# Shaping a nanobody against the AtaP carrier domain

The target was the carrier domain of the nonribosomal peptide synthetase AtaP from Aspergillus terreus: MQINIRNEIARELNVPTTELDDSLSFTALGGHSLSALRLVSICKRIGLSLAVGELLHDIPIKDIISRSTGMY

The starting binder was a nanobody (VHH): QVQLVESGGGSVQAGGSLRLSCAASGTGYSLVIAGWFRQAPGKEREGVAALLVSKGAAYYADSVKGRFTVSLDNAKNTVYLQMNSLKPEDTALYYCAALAELTLPDGSRKIDLYWGQGTQVTVSA

Structure prediction before any mutation:
Amino acid sequence: MQINIRNEIARELNVPTTELDDSLSFTALGGHSLSALRLVSICKRIGLSLAVGELLHDIPIKDIISRSTGMY
Amino acid sequence: QVQLVESGGGSVQAGGSLRLSCAASGTGYSLVIAGWFRQAPGKEREGVAALLVSKGAAYYADSVKGRFTVSLDNAKNTVYLQMNSLKPEDTALYYCAALAELTLPDGSRKIDLYWGQGTQVTVSA
Repeated sequence: MQINIRNEIARELNVPTTELDDSLSFTALGGHSLSALRLVSICKRIGLSLAVGELLHDIPIKDIISRSTGMY
Repeated sequence: QVQLVESGGGSVQAGGSLRLSCAASGTGYSLVIAGWFRQAPGKEREGVAALLVSKGAAYYADSVKGRFTVSLDNAKNTVYLQMNSLKPEDTALYYCAALAELTLPDGSRKIDLYWGQGTQVTVSA
């Protein structure tokens, strides 16, 4: 579950999953409102629940992943 | 709980303009992000523009920058997409999308993604 969310975040930020620095925030790595919508849409389609409210805050990606472990 | 209804699609010649509207109905929510996606026949759905409501910050796909503008009328709870200098490549079914936050009766919060049914834009050469 969490590894799939990590993969989708990395794909949206256009970085290899193994090179994603998840100590940085989504916005620090170039994320924005359009990429956030796209990411949520993709995750919902494949059954992954993402902690959407945190995506555009300056919160480390690892914490977003940790909060996104549900099926929503 | 939240319904999105698009309007304003139609046929125009290249170089023309259209303004799409997306009325968000229902009660007990606030919009977090509102935006537009499009899908041409045989292609993947792609993001067009989105607005972070709290900051009024808009973001655009490279293919539409400088030609399209997304905005929100809070009083009408309506998201707009102003499309100028239209090209045949802009022909697609345009969808409104929104992340909306609901406060449930127990005080907890829920954020979910909502989609409209789409409005067709056709641009002829």

The site was largely helical, with hydrophobic target residues (Leu34, Leu37, Val40, Val52, Leu56) set among polar ones (His32, Ser33, Ser41, Lys44, His57). The nanobody met it with its three binding loops, CDR1 to CDR3, and part of its framework. Residues are numbered sequentially along each chain, without an antibody numbering scheme.

All structures and binding outcomes described here were predicted computationally, and none was measured. Each variant was made from, and compared with, the best design so far, called the parent sequence.

## CDR2 and the end of CDR3

The first variant changed Leu52 to Asp and Tyr59 to His in CDR2. Against the target, this form was predicted to perform better than the parent sequence, and both mutations were carried forward. Leu52 had rested on target Leu56, whereas Asp52 only grazed that residue and Ser33. His59 kept the tyrosine's contact with target His32 but lost Leu34. These thinner contacts did not explain the gain.

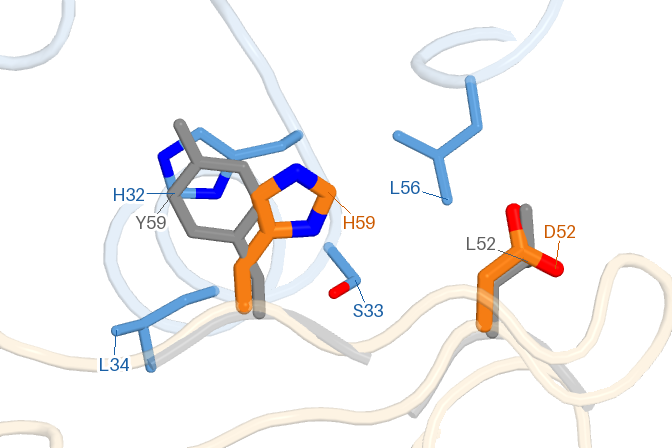
Leu52 to Asp and Tyr59 to His, with old side chains gray, new ones orange, and target His32, Ser33, Leu34 and Leu56 blue. Here and below, any dashes link polar atoms that lie close in one sampled model; the text goes by what most predictions agree on, which may be fewer bonds.

In CDR3, Leu113 was mutated to Arg. Next to the parent sequence, this variant was predicted to bind far worse. Leucine had packed against target Val40 and Ser41, while arginine offered a hydrogen bond to Ser41, probably a poor exchange for that nonpolar fit.

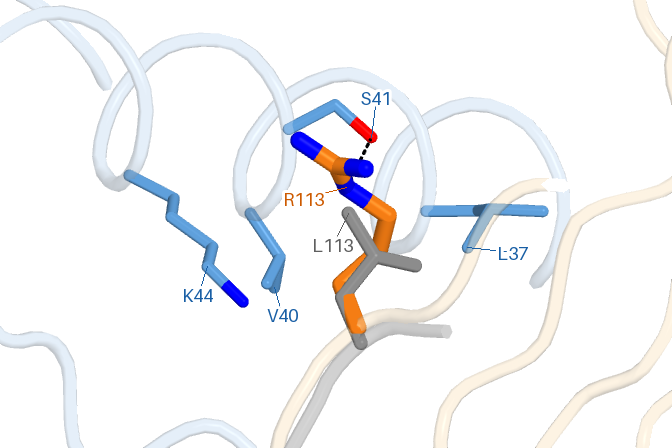
Leu113 to Arg, beside target Leu37, Val40, Ser41 and Lys44.

Leu51 to Pro was paired with Leu113 to Ile. In modelled binding, the advantage went to the parent sequence by a wide margin. Ile113 kept target Ser41 but lost Val40. Pro51 made a backbone hydrogen bond to target Ser33, which leucine had only brushed, and binder His59 gained a hydrogen bond to target His32. Either the lost packing or proline's constraint on the backbone could have outweighed these additions.

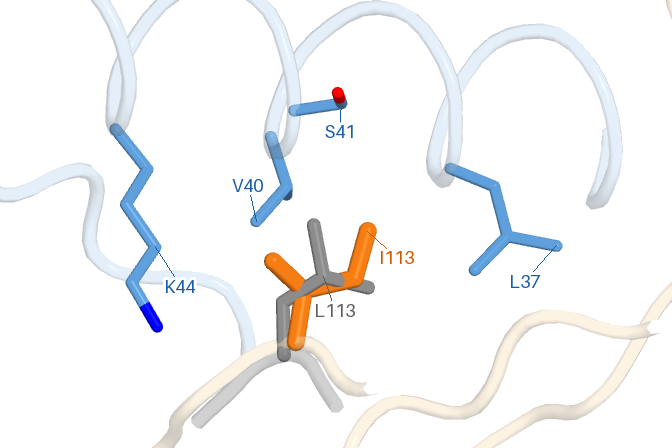
Leu113 to Ile, beside target Leu37, Val40, Ser41 and Lys44.

Another variant combined Ile111 to Trp with Leu113 to Ser. Its computed performance was worse than that of the parent sequence. Tryptophan retained target Val52 and added Gly53, but serine gave up the packing on target Val40 and Ser41, making a backbone hydrogen bond to Lys44. Binder Leu99 also lost target Leu37. New contacts from binder Phe37 and His59 to target Leu34 apparently did not compensate.

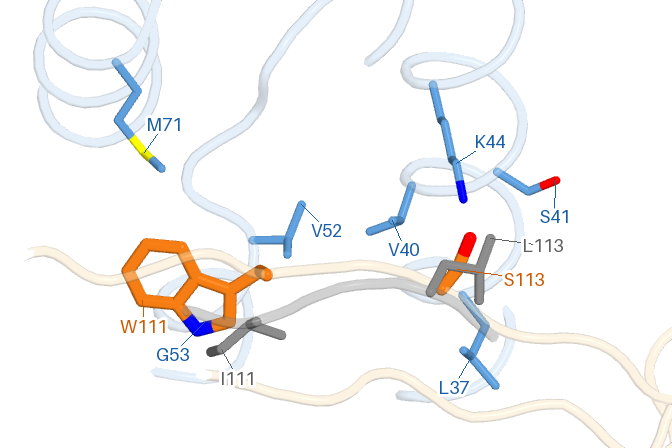
Ile111 to Trp and Leu113 to Ser, with target Val40, Ser41, Lys44, Val52 and Gly53.

## Around target Leu37 and Leu56

Ile33 to Phe in CDR1 came with Leu99 to Met in CDR3. The variant was expected to bind worse than the parent sequence. Phe33 kept target Ser33, Leu37 and Leu56 and added Ala36, while Met99 kept target Leu37 and Val40 and added Val52 and Leu56. Broader contact thus did not ensure a better design, and the cost could not be assigned to either mutation.

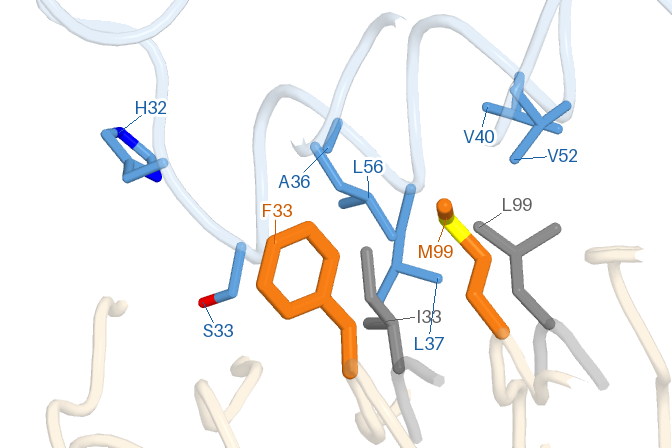
Ile33 to Phe and Leu99 to Met, with target Ser33, Ala36, Leu37, Val40, Val52 and Leu56.

Leu113 to Ile returned, now with Leu51 to Phe. In predicted binding, the comparison with the parent sequence was roughly a tie, and neither mutation was kept. Phe51, like leucine, scarcely reached target Ser33. This time Ile113 held both target Val40 and Ser41 and added Leu37. Isoleucine could therefore be tolerated here, suggesting that its earlier setback depended on the accompanying proline.

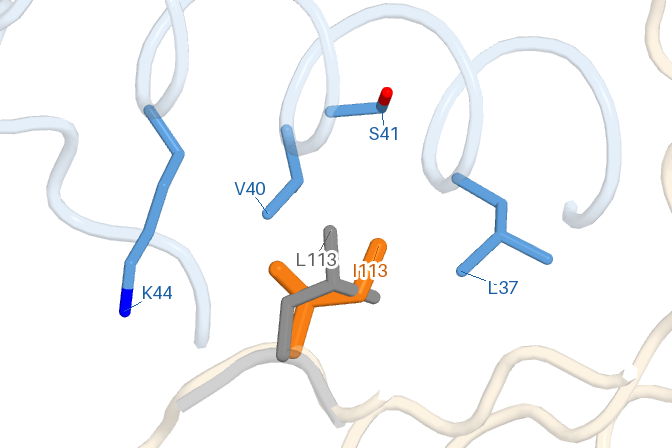
Leu113 to Ile, with target Leu37, Val40, Ser41 and Lys44.

Tyr29 to Phe was combined with the reversion of Asp52 to Leu. In the model, this form performed on a par with the parent sequence, which was retained. Neither residue at binder position 29 made a lasting target contact, and Leu52 recovered its packing on target Leu56 without evident benefit. This hinted that His59 mattered more than Asp52 in the first variant, although it was never tested alone.

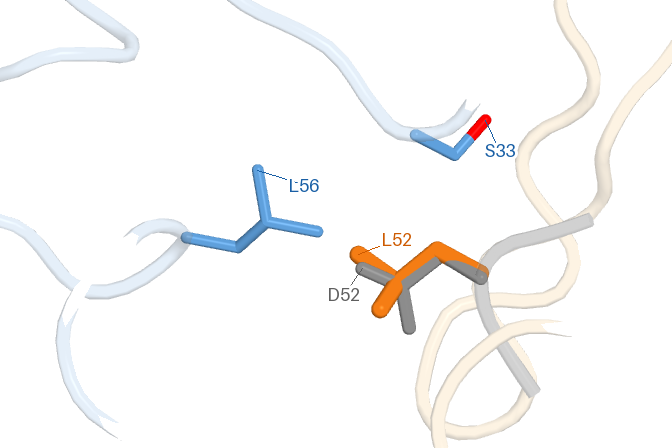
Asp52 to Leu, near target Ser33 and Leu56.

## Small residues facing target Ser33, Leu34 and Leu37

Gly35 to Asp was introduced with Ala50 to Val. Next to the parent sequence, the variant was predicted to bind far worse. Gly35 had lain just within reach of target Leu37, while Ala50 had nestled against target Ser33 and Leu34, with a backbone hydrogen bond to Ser33. The variant could not be placed reliably on the target, possibly because larger side chains prevented this close approach.

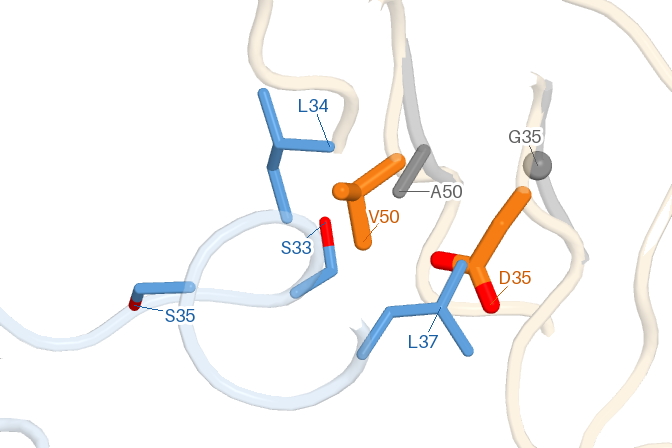
Gly35 to Asp and Ala50 to Val, overlaid on the parent sequence's pose, with target Ser33, Leu34, Ser35 and Leu37.

Gly35 to Gln was then tested alone. Computed binding strongly favored the parent sequence. Where glycine had allowed a light touch on target Leu37, glutamine left no trustworthy model of the complex. A change at this position was thus disruptive by itself, most likely for lack of room.

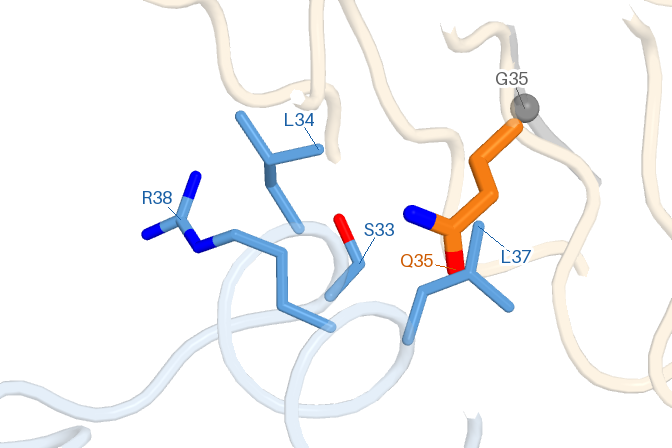
Gly35 to Gln, overlaid on the parent sequence's pose, with target Ser33, Leu34, Leu37 and Arg38.

Gly35 to Ile followed, together with Ile111 to Phe. This form was predicted to perform far worse than the parent sequence. Its placement was uncertain, so the former contacts with target Leu37 and Val52 could not be traced. Although Phe111 may have contributed, charged, polar and hydrophobic replacements for Gly35 had all fared alike, pointing to a need for glycine's small size or backbone freedom.

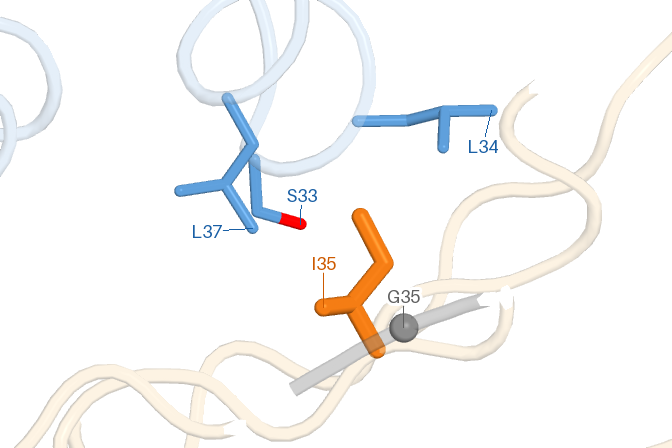
Gly35 to Ile, near target Ser33, Leu34 and Leu37.

## CDR3 along target Val40 and Ser41

Ala97 to Glu was paired with Leu99 to Asn. The variant was expected to bind worse than the parent sequence. Alanine had skimmed target Leu37, and glutamate instead hydrogen-bonded to Ser41. Asn99 touched target Val52 but surrendered leucine's packing on Leu37 and Val40. Binder Arg45 also bonded to target Ser41 while approaching the like-charged target Arg45. Lost hydrophobic contact and charge repulsion were both plausible costs.

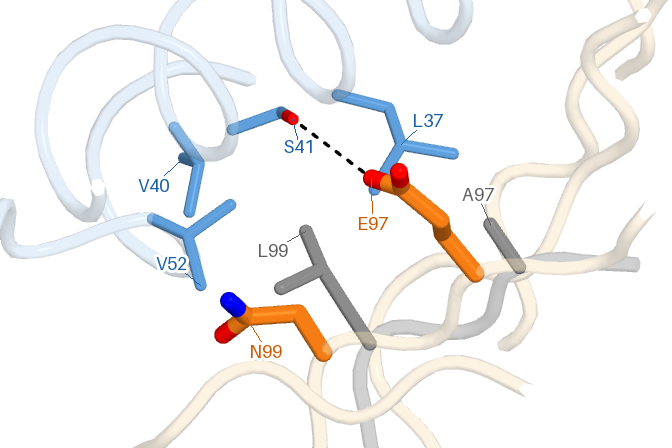
Ala97 to Glu and Leu99 to Asn, with target Leu37, Val40, Ser41 and Val52.

Leu113 to Asn was made alone. In modelled binding, the parent sequence held a large advantage. Asparagine stayed against target Ser41 but lost Val40, as arginine and serine had. Since it is close to leucine in size, the result suggested that this position needed nonpolar character.

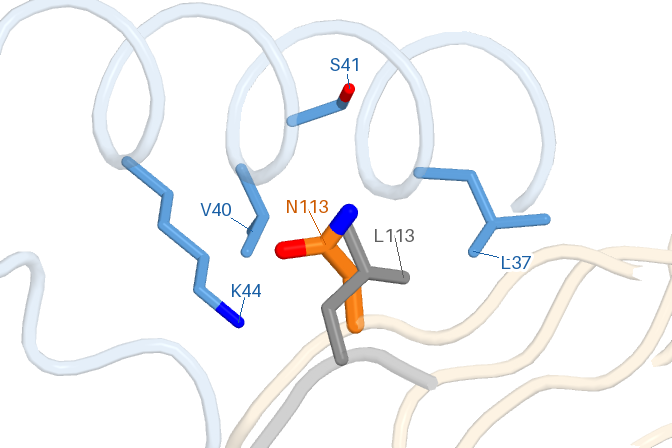
Leu113 to Asn, beside target Leu37, Val40, Ser41 and Lys44.

## The loops around target Val52 and Leu56

In CDR1, Ile33 was mutated to Tyr. Against the target, this form was predicted to perform better than the parent sequence, and it was carried forward. The ring preserved contacts with target Ser33, Leu37 and Leu56 and reached Ala36, while binder Val32, Leu99 and Ile111 all gained contact with target Leu56. Tyrosine seemed to fill this largely nonpolar patch more completely. Phenylalanine had touched the same residues, so the earlier loss may have reflected its partner, Met99, or the missing hydroxyl.

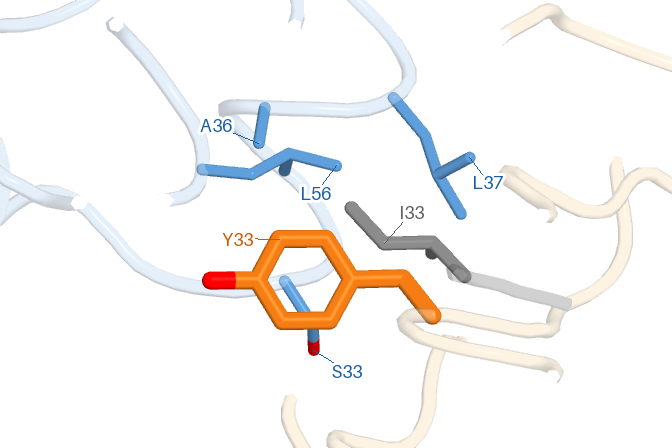
Ile33 to Tyr, with target Ser33, Ala36, Leu37 and Leu56.

Asp52 to Asn came with Ile111 to Ser. Next to the parent sequence, the variant was predicted to bind better, and both mutations were kept. Asn52, like aspartate, only grazed target Ser33, and Ser111 retained target Val52 while releasing Leu56. Elsewhere, binder Leu99 gained target Ala36, and binder Glu101 formed a hydrogen bond to target His57. The smaller serine may have let CDR3 settle differently, but neither mutation was isolated.

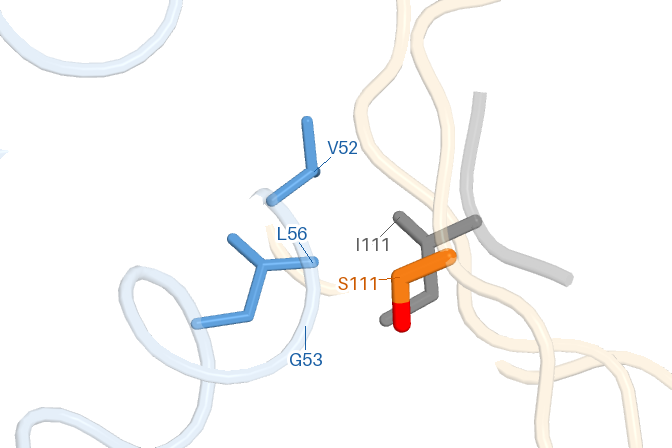
Ile111 to Ser, near target Val52, Gly53 and Leu56.

## Around target Lys44, Ser33 and His57

Leu99 to Ile was combined with Asp112 to Gly. In computed binding, the advantage lay heavily with the parent sequence. Ile99 kept target Leu37, Val40 and Leu56 but lost Ala36. Glycine removed the salt bridge to target Lys44, and binder Leu113 also stopped packing against that lysine. Losing the charge pair was a likely cause, though altered packing or a looser loop could have contributed.

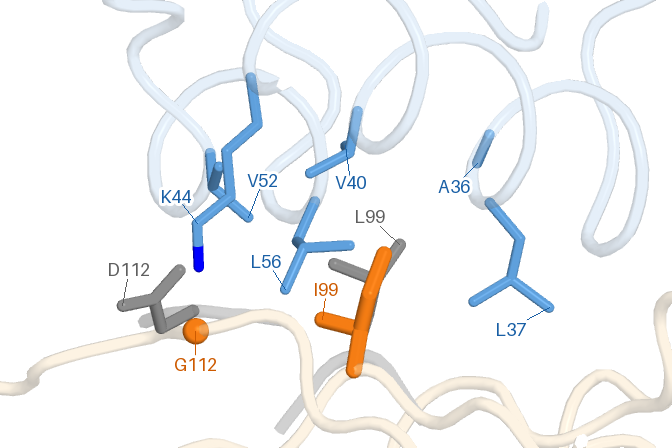
Leu99 to Ile and Asp112 to Gly, with target Ala36, Leu37, Val40, Lys44 and Leu56.

Ala50 to Arg was tested alone. Its predicted performance fell far below that of the parent sequence. Alanine's close fit against target Ser33 and Leu34 gave way to a complex with no dependable arrangement. Together with the earlier variant containing Val50, this suggested little room for a larger side chain.

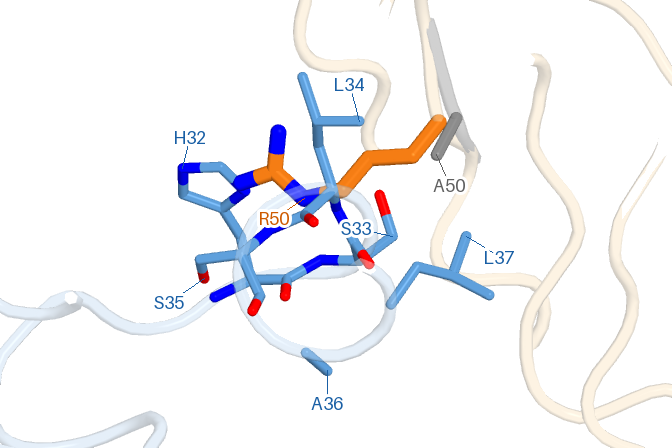
Ala50 to Arg, overlaid on the parent sequence's pose, with target His32 through Leu37.

In CDR3, Glu101 was mutated to Leu. The variant was expected to bind far worse than the parent sequence. Leucine lay against target Glu54 and could not replace the hydrogen bond to His57. Binder Val32 also lost target Leu56, and binder Leu99 lost target Ala36 and Leu37, although contacts formed around target His32 and Leu34. The glutamate may have helped hold the loops in position for packing.

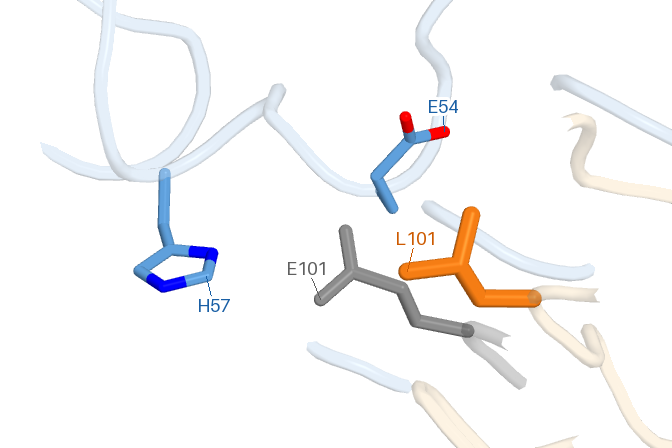
Glu101 to Leu, near target Glu54 and His57.

## The interface as a whole

The best design overall was the variant that introduced Asn52 and Ser111: QVQLVESGGGSVQAGGSLRLSCAASGTGYSLVYAGWFRQAPGKEREGVAALNVSKGAAHYADSVKGRFTVSLDNAKNTVYLQMNSLKPEDTALYYCAALAELTLPDGSRKSDLYWGQGTQVTVSA

It differed from the start by Ile33 to Tyr, Leu52 to Asn, Tyr59 to His and Ile111 to Ser. It was predicted to bind far better than the starting nanobody, and its interface was modelled with confidence.

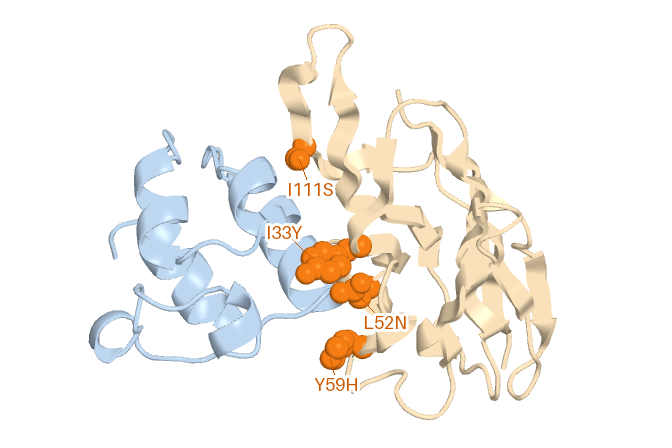
The final complex, with the target pale blue, the binder pale orange and the side chains that differ from the start as orange spheres.

The predictions favored a hydrophobic center on the binder: tyrosine at position 33 and leucine at 99 over target Ala36, Leu37 and Leu56, and leucine at 113 against target Val40, with isoleucine tolerated in one setting. Around this center, they favored keeping Asp112 paired with target Lys44, Glu101 bonded to target His57, and His59 against target His32. Framework residues Phe37, Glu44 and Trp115 also met the target, but were never varied.

Binder positions 35 and 50 did best as glycine and alanine, apparently allowing a close approach to the target helix, while position 52 accepted varied chemistry and a small serine sufficed at 111. The changes to avoid, by these predictions, were added bulk at 35 or 50, polar side chains at 113, and a nonpolar replacement for Glu101. On the weaker evidence of paired mutations, the same applied to proline at 51, a polar residue at 99 and the loss of Asp112.